Minibinder edits at a strand and helix of an Rhs protein

The binder covers an exposed beta strand and the side of a neighboring helix on the type IV secretion protein Rhs from Gammaproteobacteria. All structures here are predictions, and every change in binding is computed from them rather than measured.

Target sequence: MTLEQDVLSDMDGFSPRPIIINEWEPVADILSEAFQWKGSKIDWDSLLRHVVRPIKFDSMQVDFDVKEFIKDSGLYEFLNKKDKIYYINDSSLDFAVSLDPKIFLEFVGYVIHNIPQHHYFFDESAKWCLAITSEGYIDFGVRN

Starting minibinder, 70 residues: MEDFDYDKEYTLPLSGGRTAFIYNEEQESGDPDDDLVVVEVTDPDGNVDLHAQFRKYADEELAKLLRRIQ

Modelled complex:
């Protein structure tokens, strides 16, 4: 069974279930067109606000540290019960995911343990982005 | 309301033995409107726990961050 097949199967464990978007390029364009980039990474220094911390994926505290970072970053101020959150993985998946905000933190925990490479979360406004990188950083940024 | 003097550096004790260091960072442009306010939180061992930076004139967002990380 492929990674993508495992991920699709695991979506049944969420309520509400994440929505799979097979045409991922238009979703990725929302992110790529809104932010400035230094090579393959967002130019965090160009933003109105940027918060970052190191994380260790093999730490017993990683889920707690990610949860506390998301709270400390102010990300929750951008979430509305009616909004959707988009997820794009860098190179490991050929689809995008749309999430209900209610399962956002649970889904973040899922991807950091089950999907390699880089993770990007944002919404259709593209005013903010949460990125979790394989190098061991979690970044949150807000643009003008 | 918290008023920040952008010419000063601040040290703020936080819970759990952490420390927040707050300072202004000038950018290569030399334009004061490009300056960033940095908040750097270290744990008791001196390791960076959190690094945040804000465009100048984002005082409300800075104050919100400082309240959240207590």
């Amino acid at each position: 069974m492929t990674l993508e097949q495992d991920v699709l199967s695991d979506m049944d464990g969420f309520s509400p279930r994440p929505i799979i978007i097979n045409e991922w390029e238009p979703v990725a364009d929302i992110l790529s067109e809104a932010f400035q980039w230094k090579g393959s990474k967002i130019d965090w220094d160009s933003l109105l606000r940027h918060v970052v911390r190191p994380i260790k994926f093999d730490s017993m505290q990683v889920d707690f540290d990610v949860k506390e970072f998301i709270k400390d970053s102010g990300l929750y101020e951008f979430l509305n019960k009616k909004d959707k959150i988009y997820y794009i993985n860098d190179s490991s998946l050929d689809f995008a995911v749309s999430l209900d905000p209610k399962i956002f933190l649970e889904f973040v925990g899922y991807v950091i343990h089950n999907i390699p490479q880089h993770h990007y979360f944002f919404d259709e406004s593209a005013k903010w982005c949460l990125a979790i990188t394989s190098e061991g950083y979690i970044d949150f940024g807000v643009r003008n | 309301m918290e008023d920040f003097d952008y010419d000063k550096e601040y040290t703020l004790p936080l819970s759990g033995g952490r420390t927040a260091f707050i300072y202004n960072e000038e950018q290569e442009s030399g334009d004061p409107d490009d300056d960033l306010v940095v908040v750097e939180v270290t744990d008791p061992d001196g390791n960076v726990d959190l690094h945040a930076q804000f465009r100048k004139y984002a005082d409300e967002e800075l104050a919100k961050l400082l309240r959240r990380i207590q």

The binder's fourth strand pairs with the target strand through backbone hydrogen bonds to Leu48, His50 and Val52. The binder's helix meets target Arg49 and the stretch from Asp72 to Glu77. Each mutant is made from the current lead, initially this starting design.

The first mutant combines Q53L, R68H and I69L. Binder Gln53 hydrogen-bonds to target Asp45, Arg68 forms a salt bridge with target Glu77, and Ile69 rests on target Asp72. The result is a large predicted loss. No reliable bound arrangement emerges, perhaps because polar links disappear from both strand and helix.

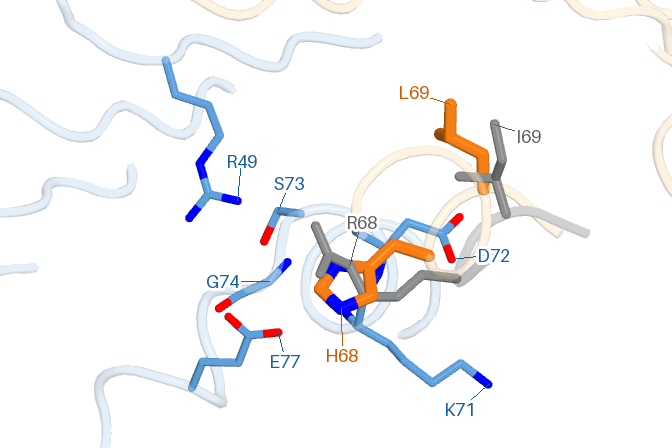
R68H and I69L, overlaid on the earlier pose with old side chains gray and new ones orange, near target Arg49, Asp72 and Glu77 in blue. These views use one predicted model apiece and draw its polar contacts as dashes; the discussion ignores those that don't recur across predictions.

L50V and H51F change neighbors on the binder strand, where Leu50 lies against target Val51 and Phe69, and His51 against target Val52. Together they are predicted to impair binding severely. The binder's placement becomes uncertain; valine may be too short to fill leucine's hydrophobic site.

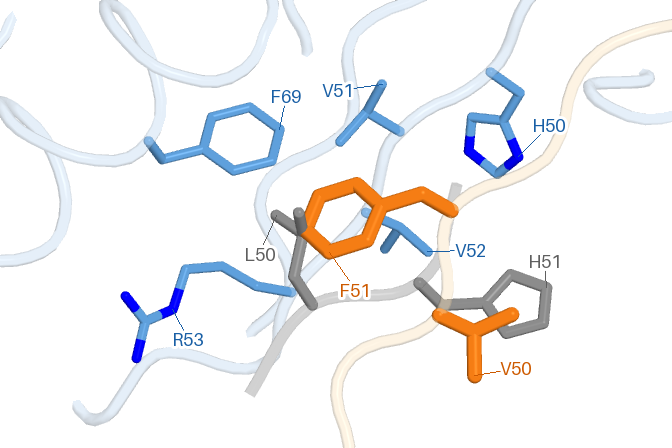
L50V and H51F overlaid on the earlier pose, with target Val51, Val52 and Phe69.

A52L enlarges an alanine touching target Val51, while F54D replaces a ring lying on target Arg49. A large predicted loss follows, with no dependable model of the complex. Aspartate could in principle pair with arginine, but it offers little packing surface, and leucine may crowd the alanine's space.

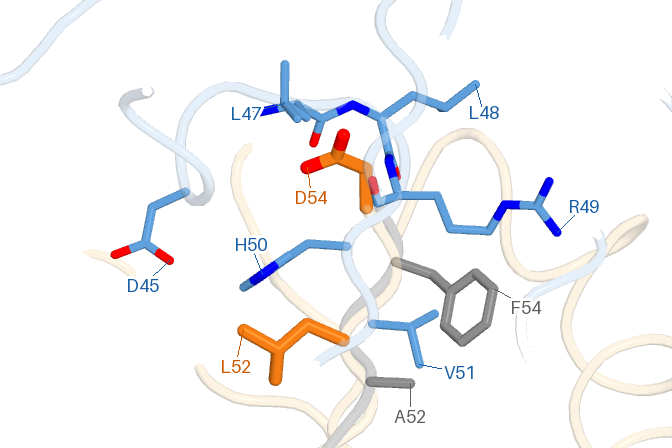
A52L and F54D overlaid on the earlier pose, with target Arg49 and Val51.

F54W and I69R alter the residues resting on target Arg49 and Asp72, respectively. The predicted loss is large, and the binder finds no convincing position. Tryptophan may be too bulky, or arginine may be a poor substitute for isoleucine's packing despite the nearby acid.

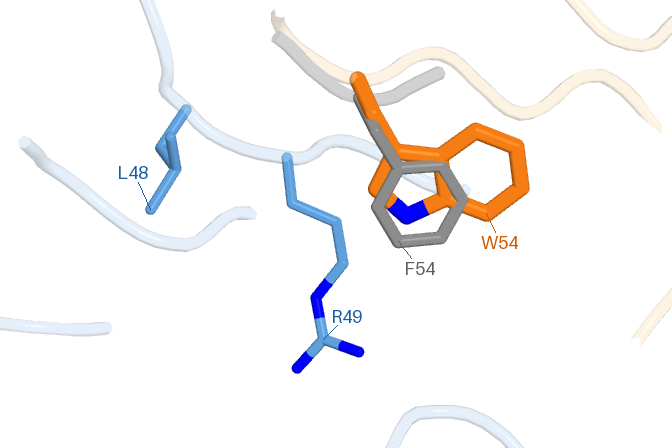
F54W beside target Leu48 and Arg49.

H51Y and A52L enlarge the side chains that touch target Val52 and Val51. This mutant is predicted to impair binding greatly. Its contacts cannot be assigned with confidence, though added bulk could keep the strands from pairing.

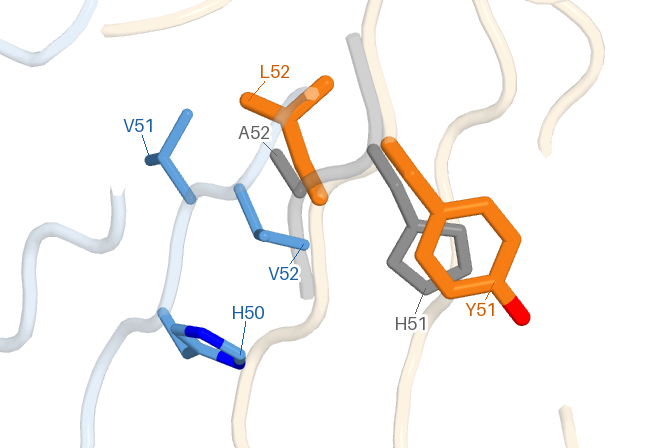
H51Y and A52L with target His50, Val51 and Val52.

D49P, F54H and K64H come next. Binder Asp49 makes a backbone hydrogen bond and a salt bridge with target Arg53, Phe54 touches target Arg49, and Lys64 pairs with target Glu77. The outcome is a large predicted loss, without a trustworthy pose. Removing the salt bridges could explain it, as could proline distorting the strand.

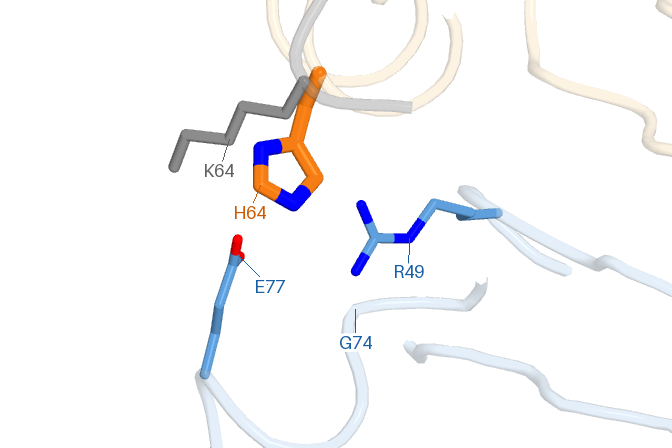
K64H near target Arg49, Gly74 and Glu77.

E61A and L65A trim the binder helix, where Glu61 forms a salt bridge with target Arg49 and Leu65 only grazes target Asp72. They are predicted to impair binding sharply. The complex is poorly defined, possibly because alanines supply neither the charge nor the bulk that seats the helix.

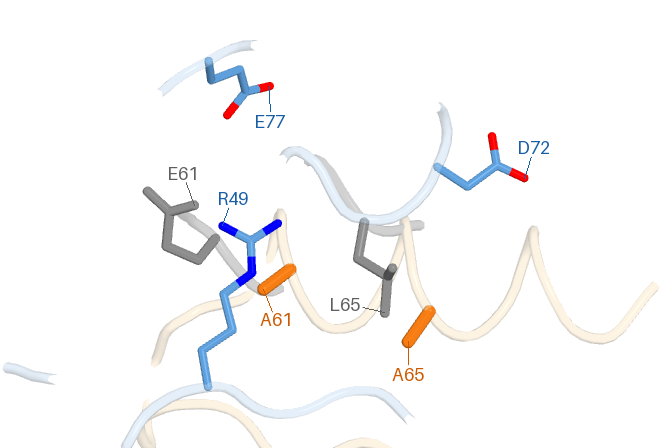
E61A and L65A with target Arg49, Asp72 and Glu77.

D49L and F54K replace the acid paired with target Arg53 and the ring against target Arg49. The predicted loss is again large. No reliable contacts can be read, but lysine beside that arginine would plausibly be repelled.

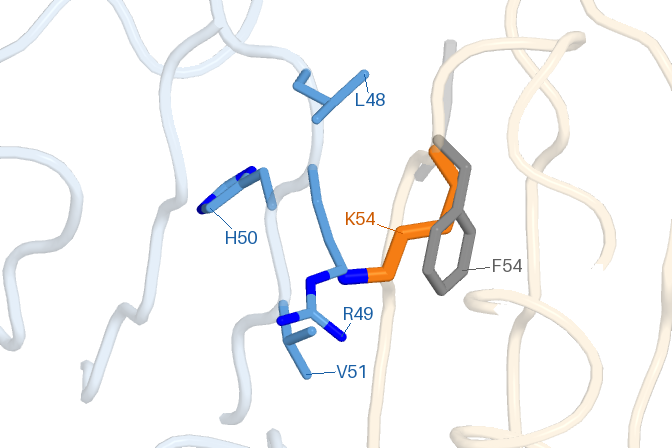
F54K overlaid on the earlier pose, near target Leu48, Arg49 and Val51.

V48I changes a binder loop residue that brushes target Pro54, and H51N changes the histidine against target Val52. This pair brings a large predicted loss and leaves the docking uncertain. Asparagine's low preference for strands may contribute, though the contacts offer no explanation.

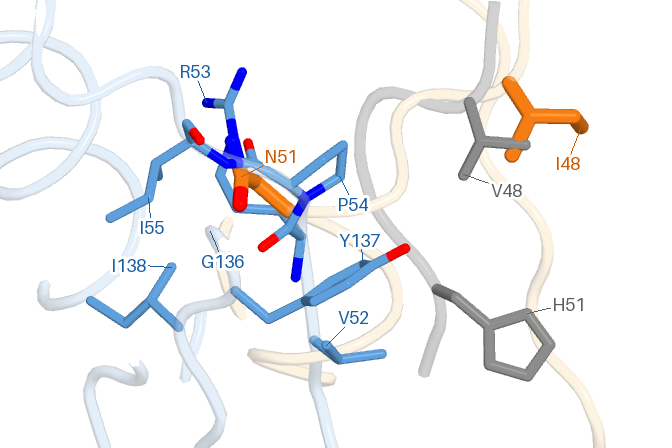
H51N and V48I overlaid on the earlier pose, with target Val52, Arg53 and Pro54.

F54I and L65F replace the ring on target Arg49 and the leucine that skims target Asp72. The result is a large predicted gain, and this mutant becomes the current lead. Binder Ile54 keeps the contact with target Arg49, while Phe65 reaches target Val51. Binder Glu61 and Arg68 add packing on target Leu48 and Ser73, respectively, although Gln53 loses its hydrogen bond to target Asp45. The new ring probably extends the hydrophobic patch around target Val51, and beta-branched isoleucine suits a strand, but neither edit is tested alone.

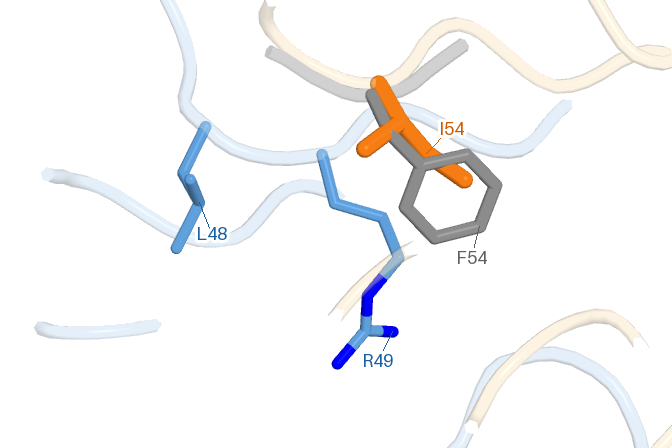
F54I beside target Leu48 and Arg49.

L36I changes a leucine touching target Asp45. Its partner, R68E, reverses the charge of an arginine that lies along target Asp72, Ser73 and Gly74 and pairs with Glu77. They are predicted to impair binding heavily. Binder Ile36 has no lasting contact, and Glu68 still touches target Gly74 but faces the like charge of Glu77. That repulsion is a likely cause, and a new salt bridge from binder Arg18 to target Asp72 does not compensate.

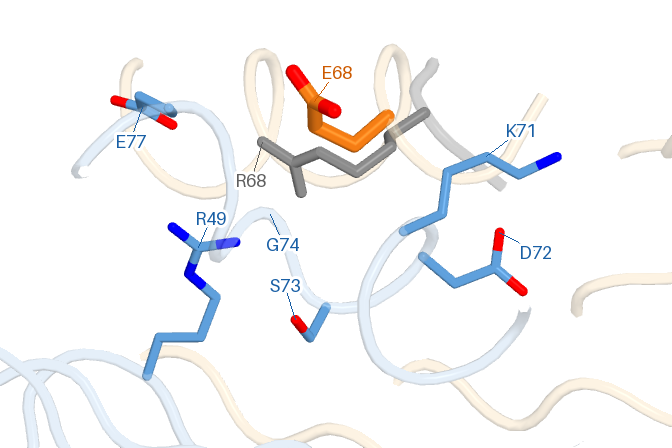
R68E with target Asp72, Ser73, Gly74 and Glu77.

D3N and D49T neutralize binder Asp3, which has no regular target contact, and Asp49, the salt-bridge partner of target Arg53. A predicted gain follows, and both edits join the current lead. Binder Asn3 stays off the interface and Thr49 only brushes target Arg53, so the contacts do not explain the gain. Threonine's preference for strands may help.

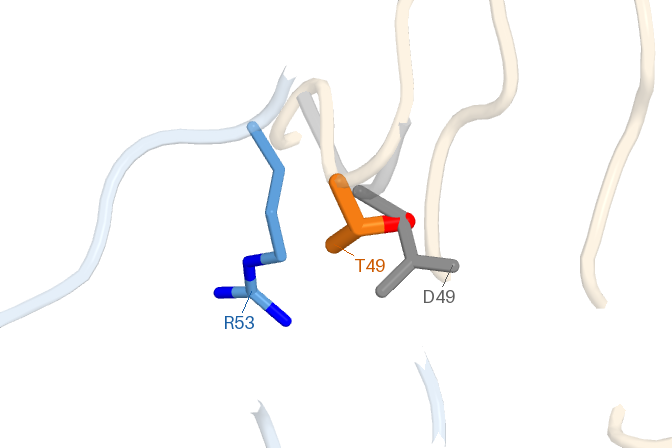
D49T beside target Arg53.

Q53N and R55V shorten binder Gln53, which pairs through its backbone with target His50, and Arg55, which lies on target Leu48 and hydrogen-bonds to the backbone of target Asp45, Ser46 and Leu47. Predicted binding is essentially unchanged, and the current lead stays. Binder Val55 keeps only the pairing and packing with target Leu48, while Asn53 adds a hydrogen bond to target Asp45. The effects may cancel, or both may be small.

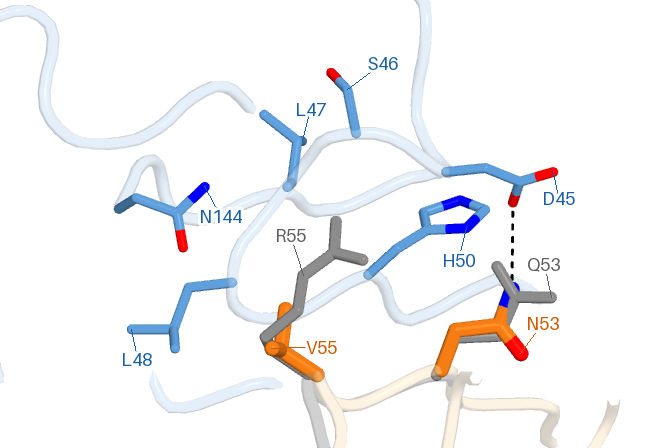
R55V and Q53N with target Asp45, Leu48 and His50.

Q53F puts a ring at the position paired with target His50, and F65V removes the ring on target Val51. The predicted loss is large. With no credible pose the cause is open: valine may fall short of the hydrophobic patch, or phenylalanine may crowd the paired strands.

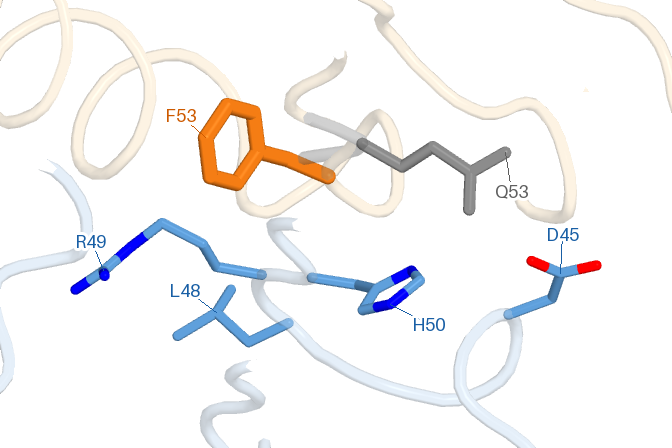
Q53F overlaid on the earlier pose, near target Asp45 and His50.

R55Y and E61L replace the arginine bonded to the target backbone and the glutamate paired with target Arg49. They are predicted to impair binding strongly. Both new residues touch target Leu48, but the arginine's extra hydrogen bonds and the salt bridge vanish, and binder Leu36 leaves target Asp45. Packing alone seems unable to replace these interactions.

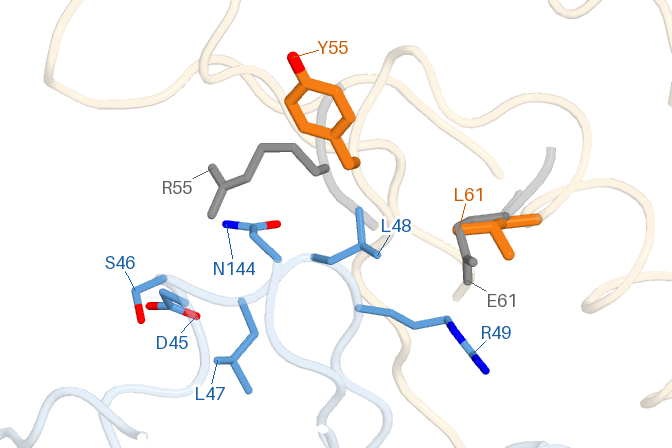
R55Y and E61L with target Asp45, Leu48 and Arg49.

R55Y is then combined with F65L, which changes the ring on target Val51. This gives a predicted loss, milder than the preceding one. Binder Tyr55 again holds only target Leu48, Leu65 merely grazes target Asp72, and Leu50 loses target Phe69. The hydrophobic patch appears to loosen. Since both mutants share R55Y, the comparison also suggests that E61L costs more than F65L.

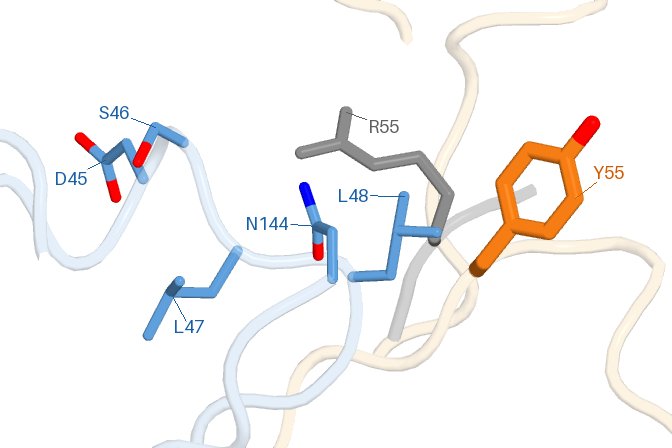
R55Y near target Asp45, Ser46, Leu47 and Leu48.

R55T with F65L places a small polar residue at the arginine's backbone-binding site and again replaces the ring on target Val51. The pair is predicted to impair binding. Binder Thr55 hydrogen-bonds to the backbone of target Leu47 and Leu48, but Leu65 misses target Val51, and Leu50 again loses target Phe69. The repeated pattern points toward F65L, although both mutants also lose binder Arg55 and the contact of Leu36 with target Asp45.

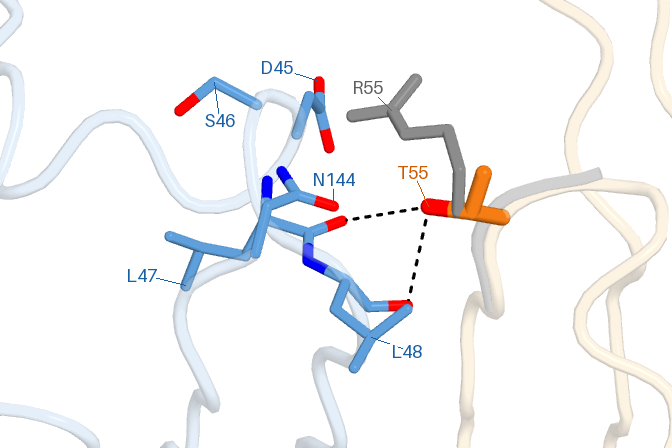
R55T near target Asp45, Ser46, Leu47 and Leu48.

N24L, H51E and Q53S change binder Asn24, which has no persistent target contact, and His51 and Gln53, which pair with target Val52 and His50. They are predicted to improve binding, and all enter the current lead. Binder Glu51 and Ser53 keep the backbone pairing, Glu51 gives up histidine's packing, and Leu24 stays off the target. No new contact explains the gain, which might arise within the binder's own fold.

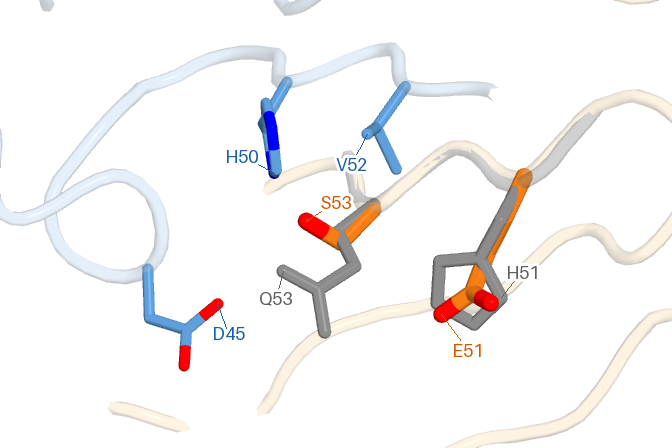
Q53S and H51E with target Asp45, His50 and Val52.

This mutant is the best design overall, with a confidently modelled interface and a large predicted gain over the start. It carries D3N, N24L, D49T, H51E, Q53S, F54I and L65F.

Final sequence: MENFDYDKEYTLPLSGGRTAFIYLEEQESGDPDDDLVVVEVTDPDGNVTLEASIRKYADEELAKFLRRIQ

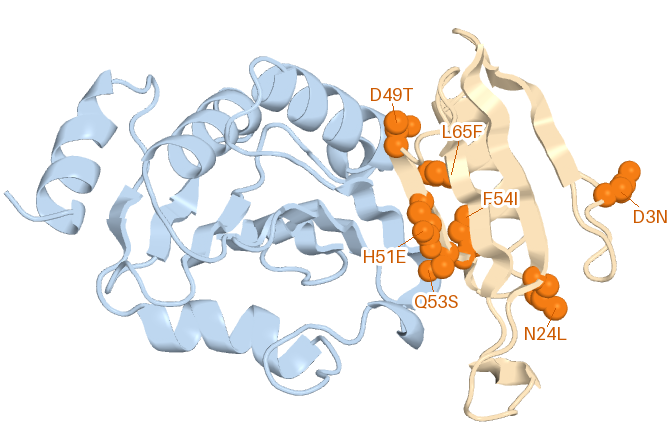
The final complex, with the target pale blue, the binder pale orange and side chains that differ from the start as orange spheres.

The predictions favor a binder strand whose positions 51, 53 and 55 pair through the backbone with target Val52, His50 and Leu48. Glutamate fits at 51, a small polar residue at 53, and isoleucine at 54 against target Arg49. Arginine at 55 adds hydrogen bonds, though valine is tolerated alongside Q53N. The salt bridge from position 49 to target Arg53 appears dispensable.

They also favor hydrophobic cover for target Val51 from binder Leu50, Ala52 and Phe65, with Leu50 reaching target Phe69. Around this patch, the preferred helix has an acid at 61 for target Arg49, an arginine at 68 for target Glu77 and isoleucine at 69 on target Asp72, while binder Leu36 rests on target Asp45.

The predictions disfavor mutants that remove those helix charges, shrink binder positions 50 or 65, enlarge 52, put bulky hydrophobic residues at 51 or 53, or place a charge at 54. Every mutant combines edits, so each of these single-position preferences remains an inference.